User: Which surface does this antibody Fv cover on its target, a carrier domain-containing protein from Streptomyces?

Target: MTAGPRAGELTEPYERRIAEIWTAALGVPVTTAGHDFFAGGGDSFQAALATAQVRREWGLEITVQLLIDHPVVGDFADRVAQFVEEQ

Starting design: VH: EVQLVQSGAEVKKPGSSVKVSCKASGGNFEYSAISWVRQAPGQGLEWMGGILVILDMTNYAQKFQGRVTITADESTSTAYMELSSLRSEDTAVYYCARRPARPSDSGAGAISWGQGTLVTVSS VL: NFMLTQPHSVSESPGKTVTISCTRSSGSISDGTYYWYQQRPGSAPTTVIYRDSNRPSGVPDRFSGSIDSSSNSASLTISGLKTEDEADYYCQSLEKTTSYGVFGGGTKLTVL

In silico complex, binder last:
């Protein structure tokens, strides 16, 4: 059963860039908006790497908890976009 | 290959504190998860806590919460574990262990171990 | 939270195969990633299996690791036993979402 609110192509600019960041942290391709960081074999240490890069990329004060709470790349990207736009 | 070298053995009195160092050479220290593990005489390995260096993010075993502090200094590639309010049952060999953060970073993602630091707590 | 249970001791003859189990008491085995360490008397542990089934450089291929979801356990298998394999063996879970480390109680392997 699909758990995430998103599936399908990476269509949003934040989705595409975050998929690249996640790919680098995980060492496996993130190619769909429905990709789950942890179900795909990721752990919290790799999540910390991805979070650190997101913080640097957009100047955000997020913690690894954001990724743990939103492990589907599309959902995570929406949250990041919201934070960036609220700056 | 990452090598971990720990500070030397210590003899401490009950109620005092000990701070053990763990210097890493090789690899990228920023991309490290450093764990502290102890072994009382004749006993098994016991996880105390760890630090994800890149975010300075710590986690501690419930048994040690409030008594243990783990820190890292990127400029010297050194992690520290400080255990306070020492008791005789804290007598153990203390190990640091390093896991690389990335699957692609260091050879195969294996954990490296320090040589151990004996801490003896006696009157 | 949970415990990892290992047999206290196992023994087997040279040339034979031994399997050391590491059973998770609650939650799913897939909540963690599993590591196996060898420790000889007076020495620091060394890693023989990382991330469930991978061998570090220099560890012989007769050491293997596996996960069994139906028994909620991780296992270390050593084939072609040699006398130098006599040691204590520990499993550890590194929890995927918390980074919490949990050790099993250890297993003394005797090679007769």
């Amino acid at each position: 059963m699909t758990a995430g609110p998103r599936a399908g192509e990476l269509t949003e600019p934040y989705e595409r860039r975050i998929a690249e960041i996640w790919t680098a942290a995980l060492g496996v391709p993130v190619t769909t908006a429905g990709h789950d960081f942890f179900a795909g074999g990721g752990d919290s240490f790799q999540a910390a790497l991805a979070t650190a890069q997101v913080r640097r990329e957009w100047g955000l004060e997020i913690t690894v908890q954001l990724l743990i709470d939103h492990p589907v790349v599309g959902d995570f990207a929406d949250r990041v976009a919201q934070f960036v736009e609220e700056q | 290959e990452v090598q971990l070298v720990q500070s030397g053995a210590e003899v401490k009195k009950p109620g005092s504190s000990v701070k053990v160092s763990c210097k890493a050479s090789g690899g990228n220290f920023e991309y490290s998860a450093i764990s502290w593990v102890r072994q009382a005489p004749g006993q098994g390995l016991e996880w105390m806590g760890g630090i994800l260096v890149i975010l300075d993010m710590t986690n501690y075993a419930q048994k040690f919460q409030g008594r243990v502090t783990i820190t890292a200094d990127e400029s010297t590639s050194t992690a520290y574990m400080e255990l306070s309010s020492l008791r005789s049952e804290d007598t153990a060999v203390y190990y640091c262990a390093r896991r690389p953060a990335r699957p692609s970073d260091s050879g195969a993602g294996a954990i490296s171990w320090g040589q151990g630091t004996l801490v003896t707590v006696s009157s | 939270n949970f415990m990892l249970t290992q047999p206290h001791s196992v023994s087997e003859s040279p040339g034979k195969t031994v399997t050391i189990s590491c059973t998770r008491s609650s939650g799913s085995i897939s909540d963690g990633t599993y590591y196996w360490y060898q420790q000889r008397p007076g020495s620091a542990p060394t890693t023989v299996i990382y991330r469930d089934s991978n061998r570090p450089s220099g560890v012989p291929d007769r050491f293997s690791g596996s996960i069994d979801s139906s028994s909620n356990s991780a296992s270390l298998t050593i084939s072609g036993l040699k006398t130098e394999d006599e040691a204590d063996y520990y499993c550890q879970s590194l929890e995927k979402t918390t980074s919490y480390g949990v050790f099993g109680g250890g297993t003394k392997l005797t090679v007769l």

Model: It covers a largely hydrophobic helix face, including target F45, A48, L49 and A52, with polar D43 and S44 at one end and F38 and V64 nearby. Numbering runs sequentially along each chain, and binder residues are marked VH or VL. Every structure and binding effect here is predicted by computation, not measured.

User: What does VH A33F do in the first round?

Model: It ranks worse than the start. This CDR-H1 alanine rests against target F45, and with phenylalanine the binder cannot be placed reliably. There may be too little room for another ring.

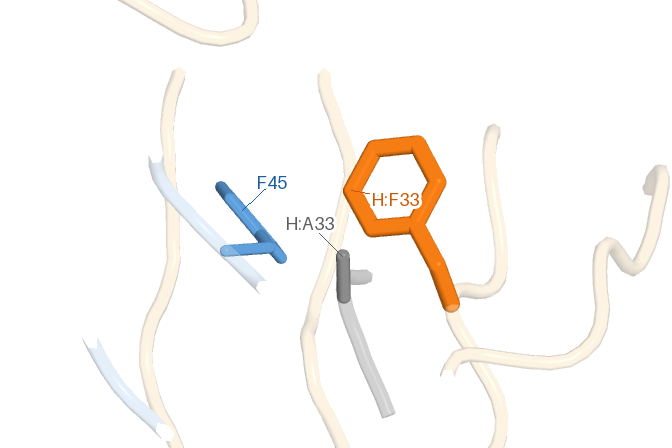
VH A33F beside target F45, with the old side chain gray, the new one orange and the target blue. In every panel, a dashed line is a polar contact in that particular model; the text follows the consensus of the predictions, so the two can differ.

User: And VH L55Y, in CDR-H2?

Model: The predicted effect is strongly negative. Leucine lies against target A48, T51 and A52, a patch of small side chains that may suit it better than a long, rigid aromatic. The tyrosine variant's pose is uncertain.

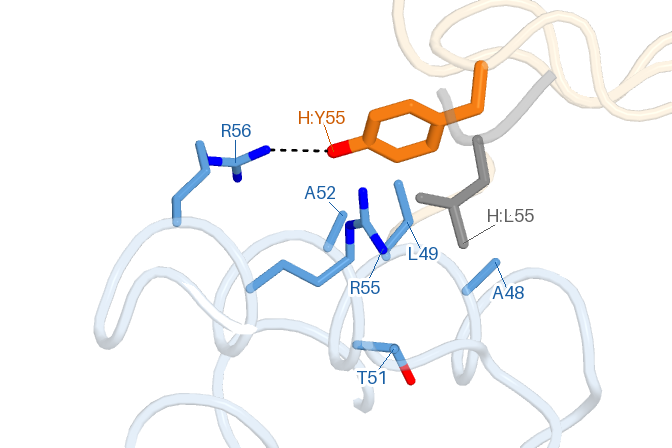
VH L55Y with target A48, T51, A52 and their neighbours.

User: What about VH Y31M with VL S99T?

Model: That is expected to be a weaker binder. VH Y31 contacts target L49, while VL S99 in CDR-L3 hydrogen-bonds to target S44. No dependable pose emerges, and either edit could be responsible.

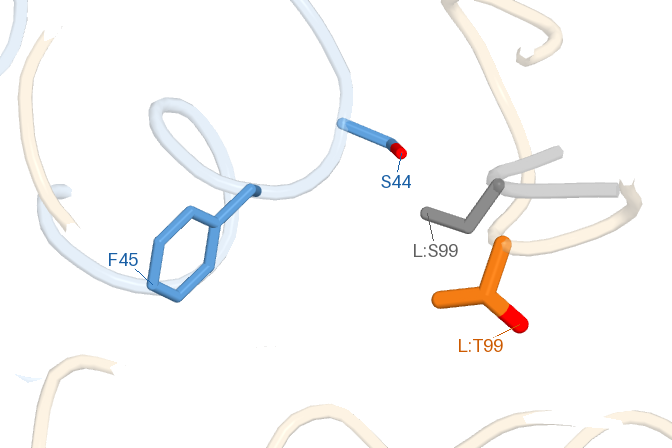
VL S99T near target S44 and F45.

User: How does VL S99D fare alone?

Model: It ranks worse, and its contacts are unclear. Serine's hydroxyl can donate or accept a hydrogen bond at target S44. Aspartate's side chain only accepts, and its charge may be unwelcome near target D43.

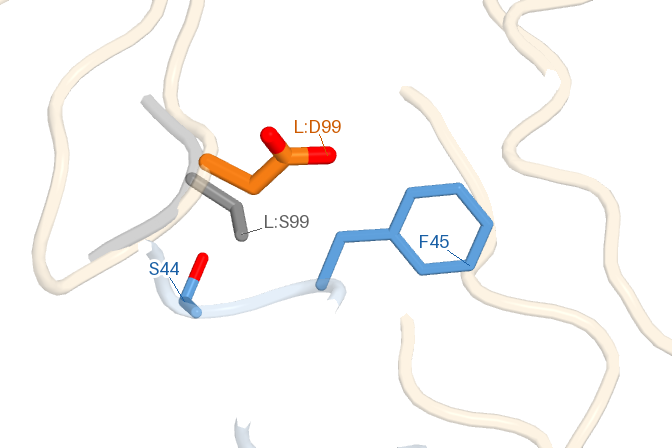
VL S99D near target S44 and F45.

User: What happens with VL K96V and T97W?

Model: The pair ranks far worse, with no trustworthy pose. Originally, VL K96 bonds backbone to backbone with target S44, and VL T97 leans on target F38. A branched valine beside a bulky tryptophan could distort this stretch of CDR-L3.

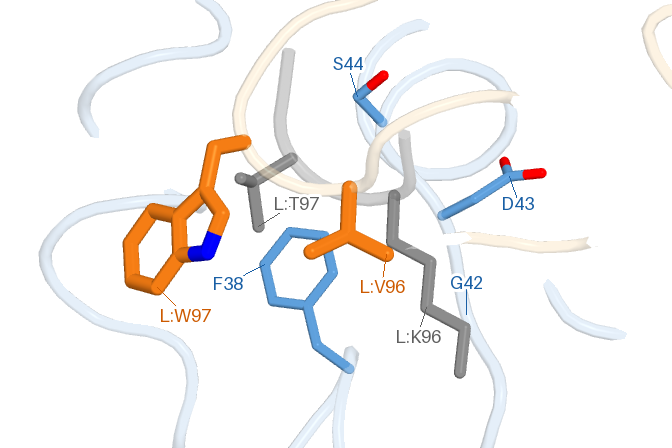
VL K96V and T97W laid onto the earlier pose, by target F38, D43 and S44.

User: And VH R99N with VL K96E?

Model: A much weaker binder is expected. VH R99 in CDR-H3 forms a salt bridge with target D43 and lies against target F45. Asparagine lacks that reach and charge, while glutamate brings a negative charge toward the same region. Electrostatics is a plausible cause, though the new arrangement is unresolved.

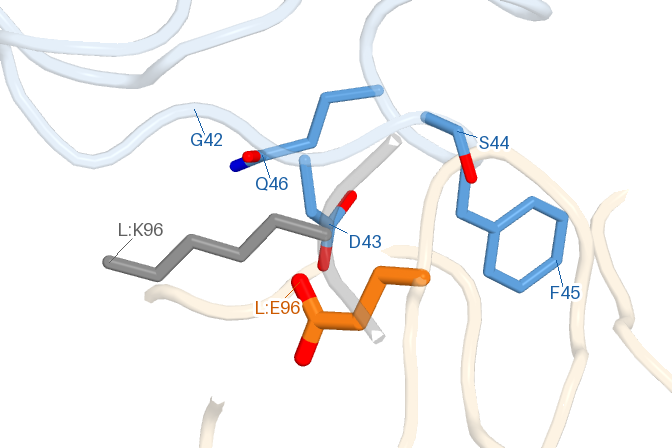
VL K96E laid onto the earlier pose, around target D43, S44 and F45.

User: What comes of VH I54D with VL T98S?

Model: The predicted effect is large and negative. VH I54 covers target A48 and L49, whereas VL T98 only grazes target S44. Burying a carboxylate on that greasy surface is probably costly, but the pose is uncertain and neither edit is isolated. The start remains the best design so far.

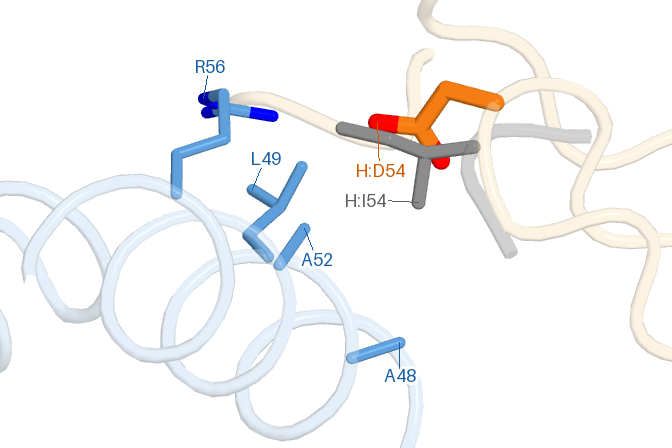
VH I54D laid onto the earlier pose, facing target A48, L49 and A52.

User: How about VH P100G and R102N, in CDR-H3?

Model: This ranks far better and becomes the best design so far, so both edits carry forward. Glycine brushes target F45, as proline did. Arginine's faint touch on target L49 gives way to an asparagine with no lasting contact. These contacts don't explain the gain; the loop may settle more comfortably, but neither edit can be credited alone.

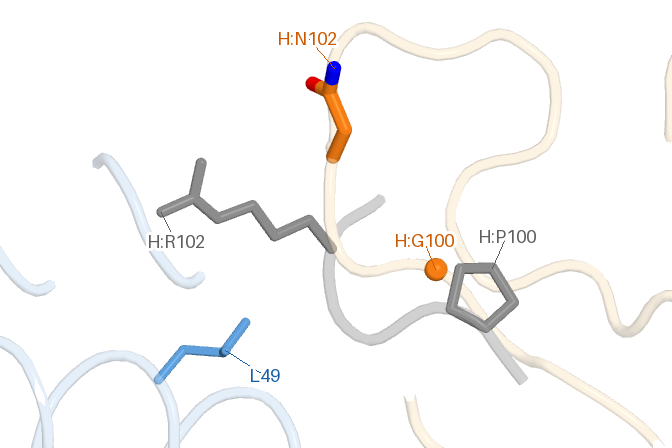
VH P100G and R102N with target L49.

User: What do VH A33G and G100E do to that design?

Model: They rank worse and are dropped. Without alanine's methyl group, VH position 33 hardly reaches target F45, while VH position 100 stays marginal there. Lost packing is a reasonable guess, although the glutamate could also matter.

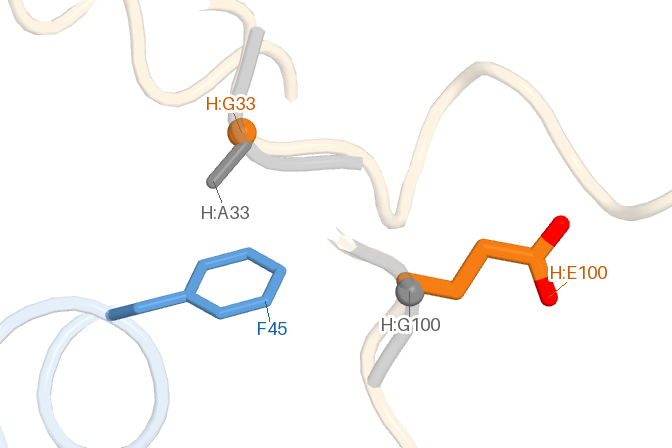
VH A33G and G100E around target F45.

User: And VH L55I with VL T98D?

Model: The variant is expected to be a weaker binder. Isoleucine keeps target A48 but trades T51 and A52 for V64, which VH M57 stops contacting. The VL aspartate skims target S44, as threonine did. Side-chain shape may matter in CDR-H2, though the added charge clouds that reading.

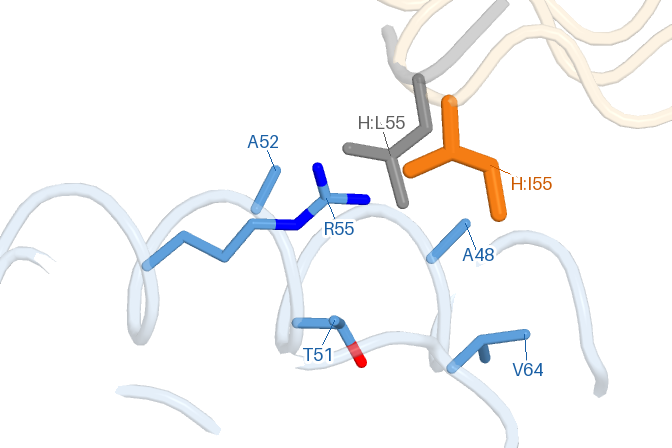
VH L55I among target A48, T51, A52 and V64.

User: What about VH S32N with VL T97V?

Model: The predicted effect is negative. VH position 32 stays at the fringe of target F45, and the VL valine keeps target F38 while adding I68. The contacts offer no clear reason for the decline.

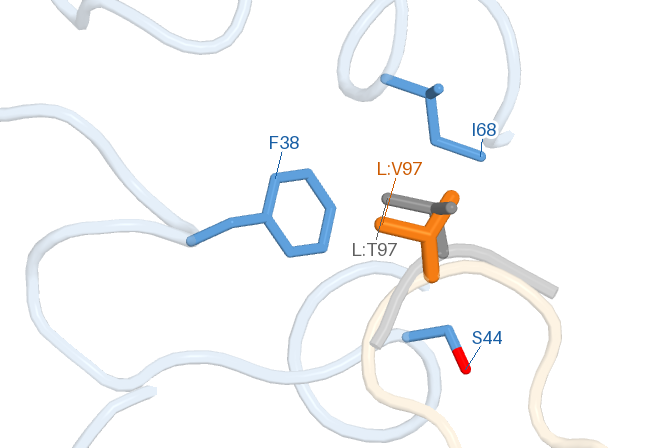
VL T97V with target F38, S44 and I68.

User: How does the round with VL E95T go?

Model: It ranks far worse. The glutamate scarcely meets target S44, yet with threonine the binder has no well-defined placement. Direct contact cannot account for that, so the glutamate may support the shape of CDR-L3.

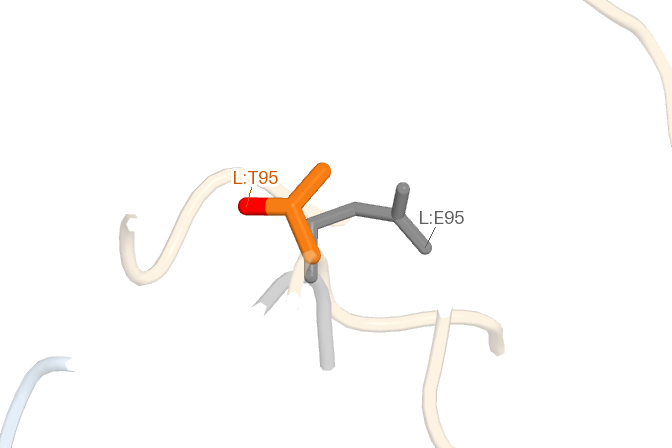
VL E95T, with no target residue close enough to draw.

User: And VH Y31E?

Model: It is expected to be a stronger binder, and joins VH P100G and R102N in the best design so far. By this stage the tyrosine only brushes target F45 and L49. Glutamate settles against L49, although VH A101 loses its packing with target F45. Perhaps glutamate's methylenes cover the leucine while its charge stays in water.

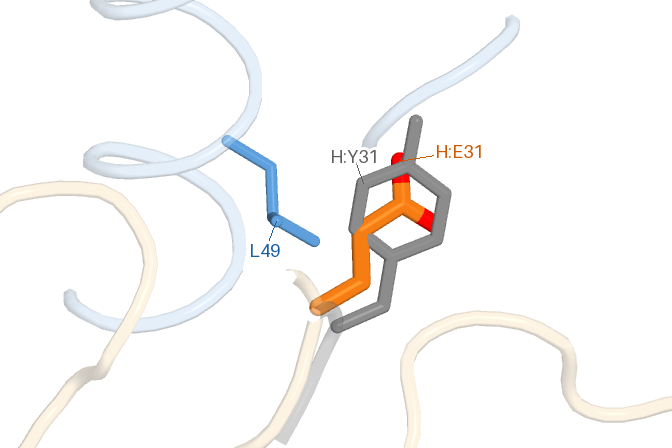
VH Y31E beside target L49.

User: What follows from VH E31I with S32F?

Model: The pair ranks far worse, so the glutamate stays. Its contact with target L49 and serine's light touch on target F45 give way to an unreliable pose. Phenylalanine may crowd CDR-H1, or isoleucine may fit poorly.

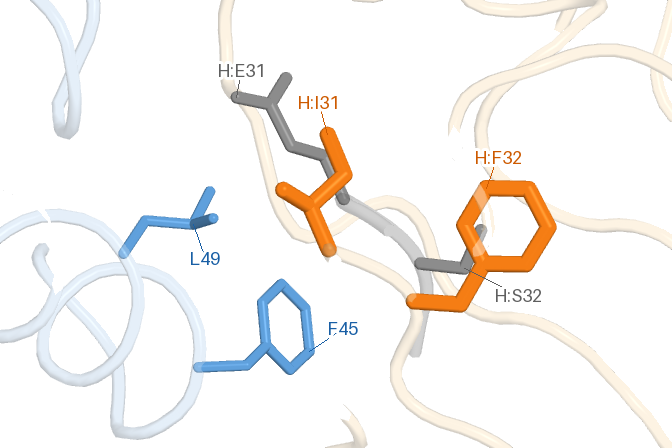
VH E31I and S32F with target F45 and L49.

User: What does VH L55Y do in the current background?

Model: The predicted effect is again strongly negative. Leucine sits on target A48, T51 and A52. Tyrosine hydrogen-bonds to the backbone of target A48 and A52 and lies against A48, T51, R55 and V64. However, VH I54 loses its hold on target A48 and L49, suggesting that the ring gains contacts at its neighbour's expense.

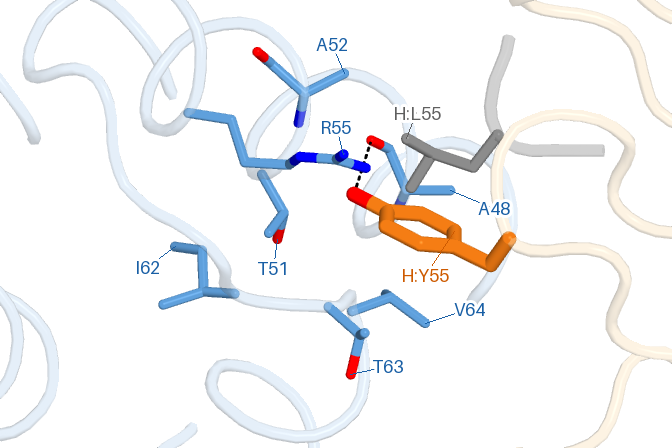
VH L55Y among target A48, T51, A52, R55 and V64.

User: And VH D105P?

Model: It ranks about the same and is not kept. Neither residue at this CDR-H3 position makes steady contact with the target, which fits a neutral result.

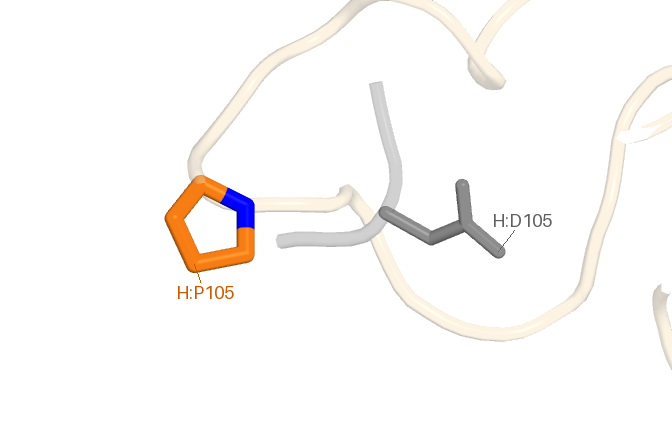
VH D105P, with the old binder laid onto the new pose and no target residue near enough to draw.

User: What about VL K96Y with T97G?

Model: That ranks far worse. Tyrosine rests against target F38 and D43 but lacks lysine's backbone bond to S44, and glycine gives up threonine's packing against target F38. VL T98 gains a backbone hydrogen bond to target S44, while VL S99 loses a bond there. The loop appears to rearrange unfavorably.

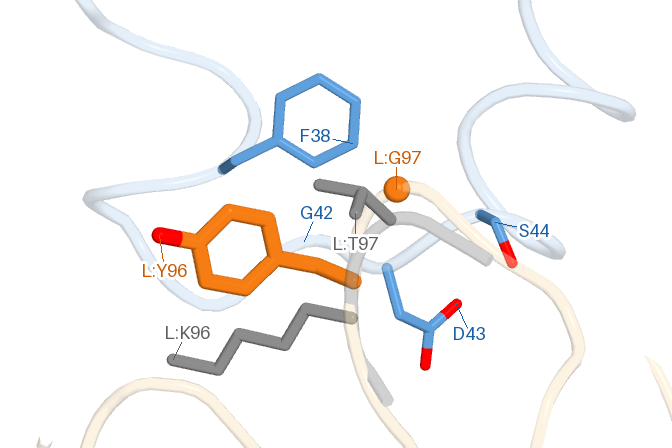
VL K96Y and T97G with target F38, D43 and S44.

User: Which design is best overall?

Model: The one with VH Y31E, P100G and R102N, which is expected to be a much stronger binder than the start.

Its sequence: VH: EVQLVQSGAEVKKPGSSVKVSCKASGGNFEESAISWVRQAPGQGLEWMGGILVILDMTNYAQKFQGRVTITADESTSTAYMELSSLRSEDTAVYYCARRGANPSDSGAGAISWGQGTLVTVSS VL: NFMLTQPHSVSESPGKTVTISCTRSSGSISDGTYYWYQQRPGSAPTTVIYRDSNRPSGVPDRFSGSIDSSSNSASLTISGLKTEDEADYYCQSLEKTTSYGVFGGGTKLTVL

Its interface is confidently modelled. Unedited VL R51 in CDR-L2 now also contributes, with a salt bridge to target D43 and a hydrogen bond to the backbone of target G41.

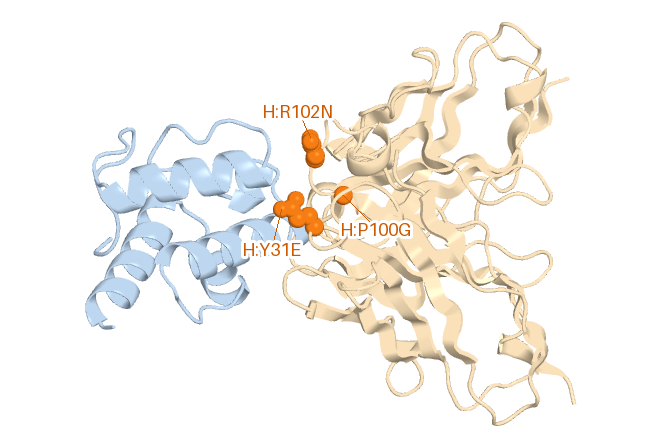
The final complex, with the target pale blue, the binder pale orange and the changed side chains as orange spheres.

User: What does this target want from a binder?

Model: The predictions favor closely fitted aliphatic side chains over the hydrophobic face: VH A33 and L52 on target F45, VH I54 and L55 around target A48 and A52, and VH M57 on target V64. Glutamate is preferred to tyrosine at VH position 31, beside target L49.

At the polar end, they favor arginines at VH 99 and VL 51 facing target D43. They also favor the original CDR-L3, with VL K96 and S99 bonding to target S44, VL T97 against target F38, and VL E95 retained. In CDR-H3, VH G100 and N102 are favored as a pair despite little direct contact.

They argue against aromatics at VH 33 or 55 and aspartate at VL 99. Less certainly, because the edits come in pairs, they discourage charge at VH 54 and replacing VH R99 or VL K96.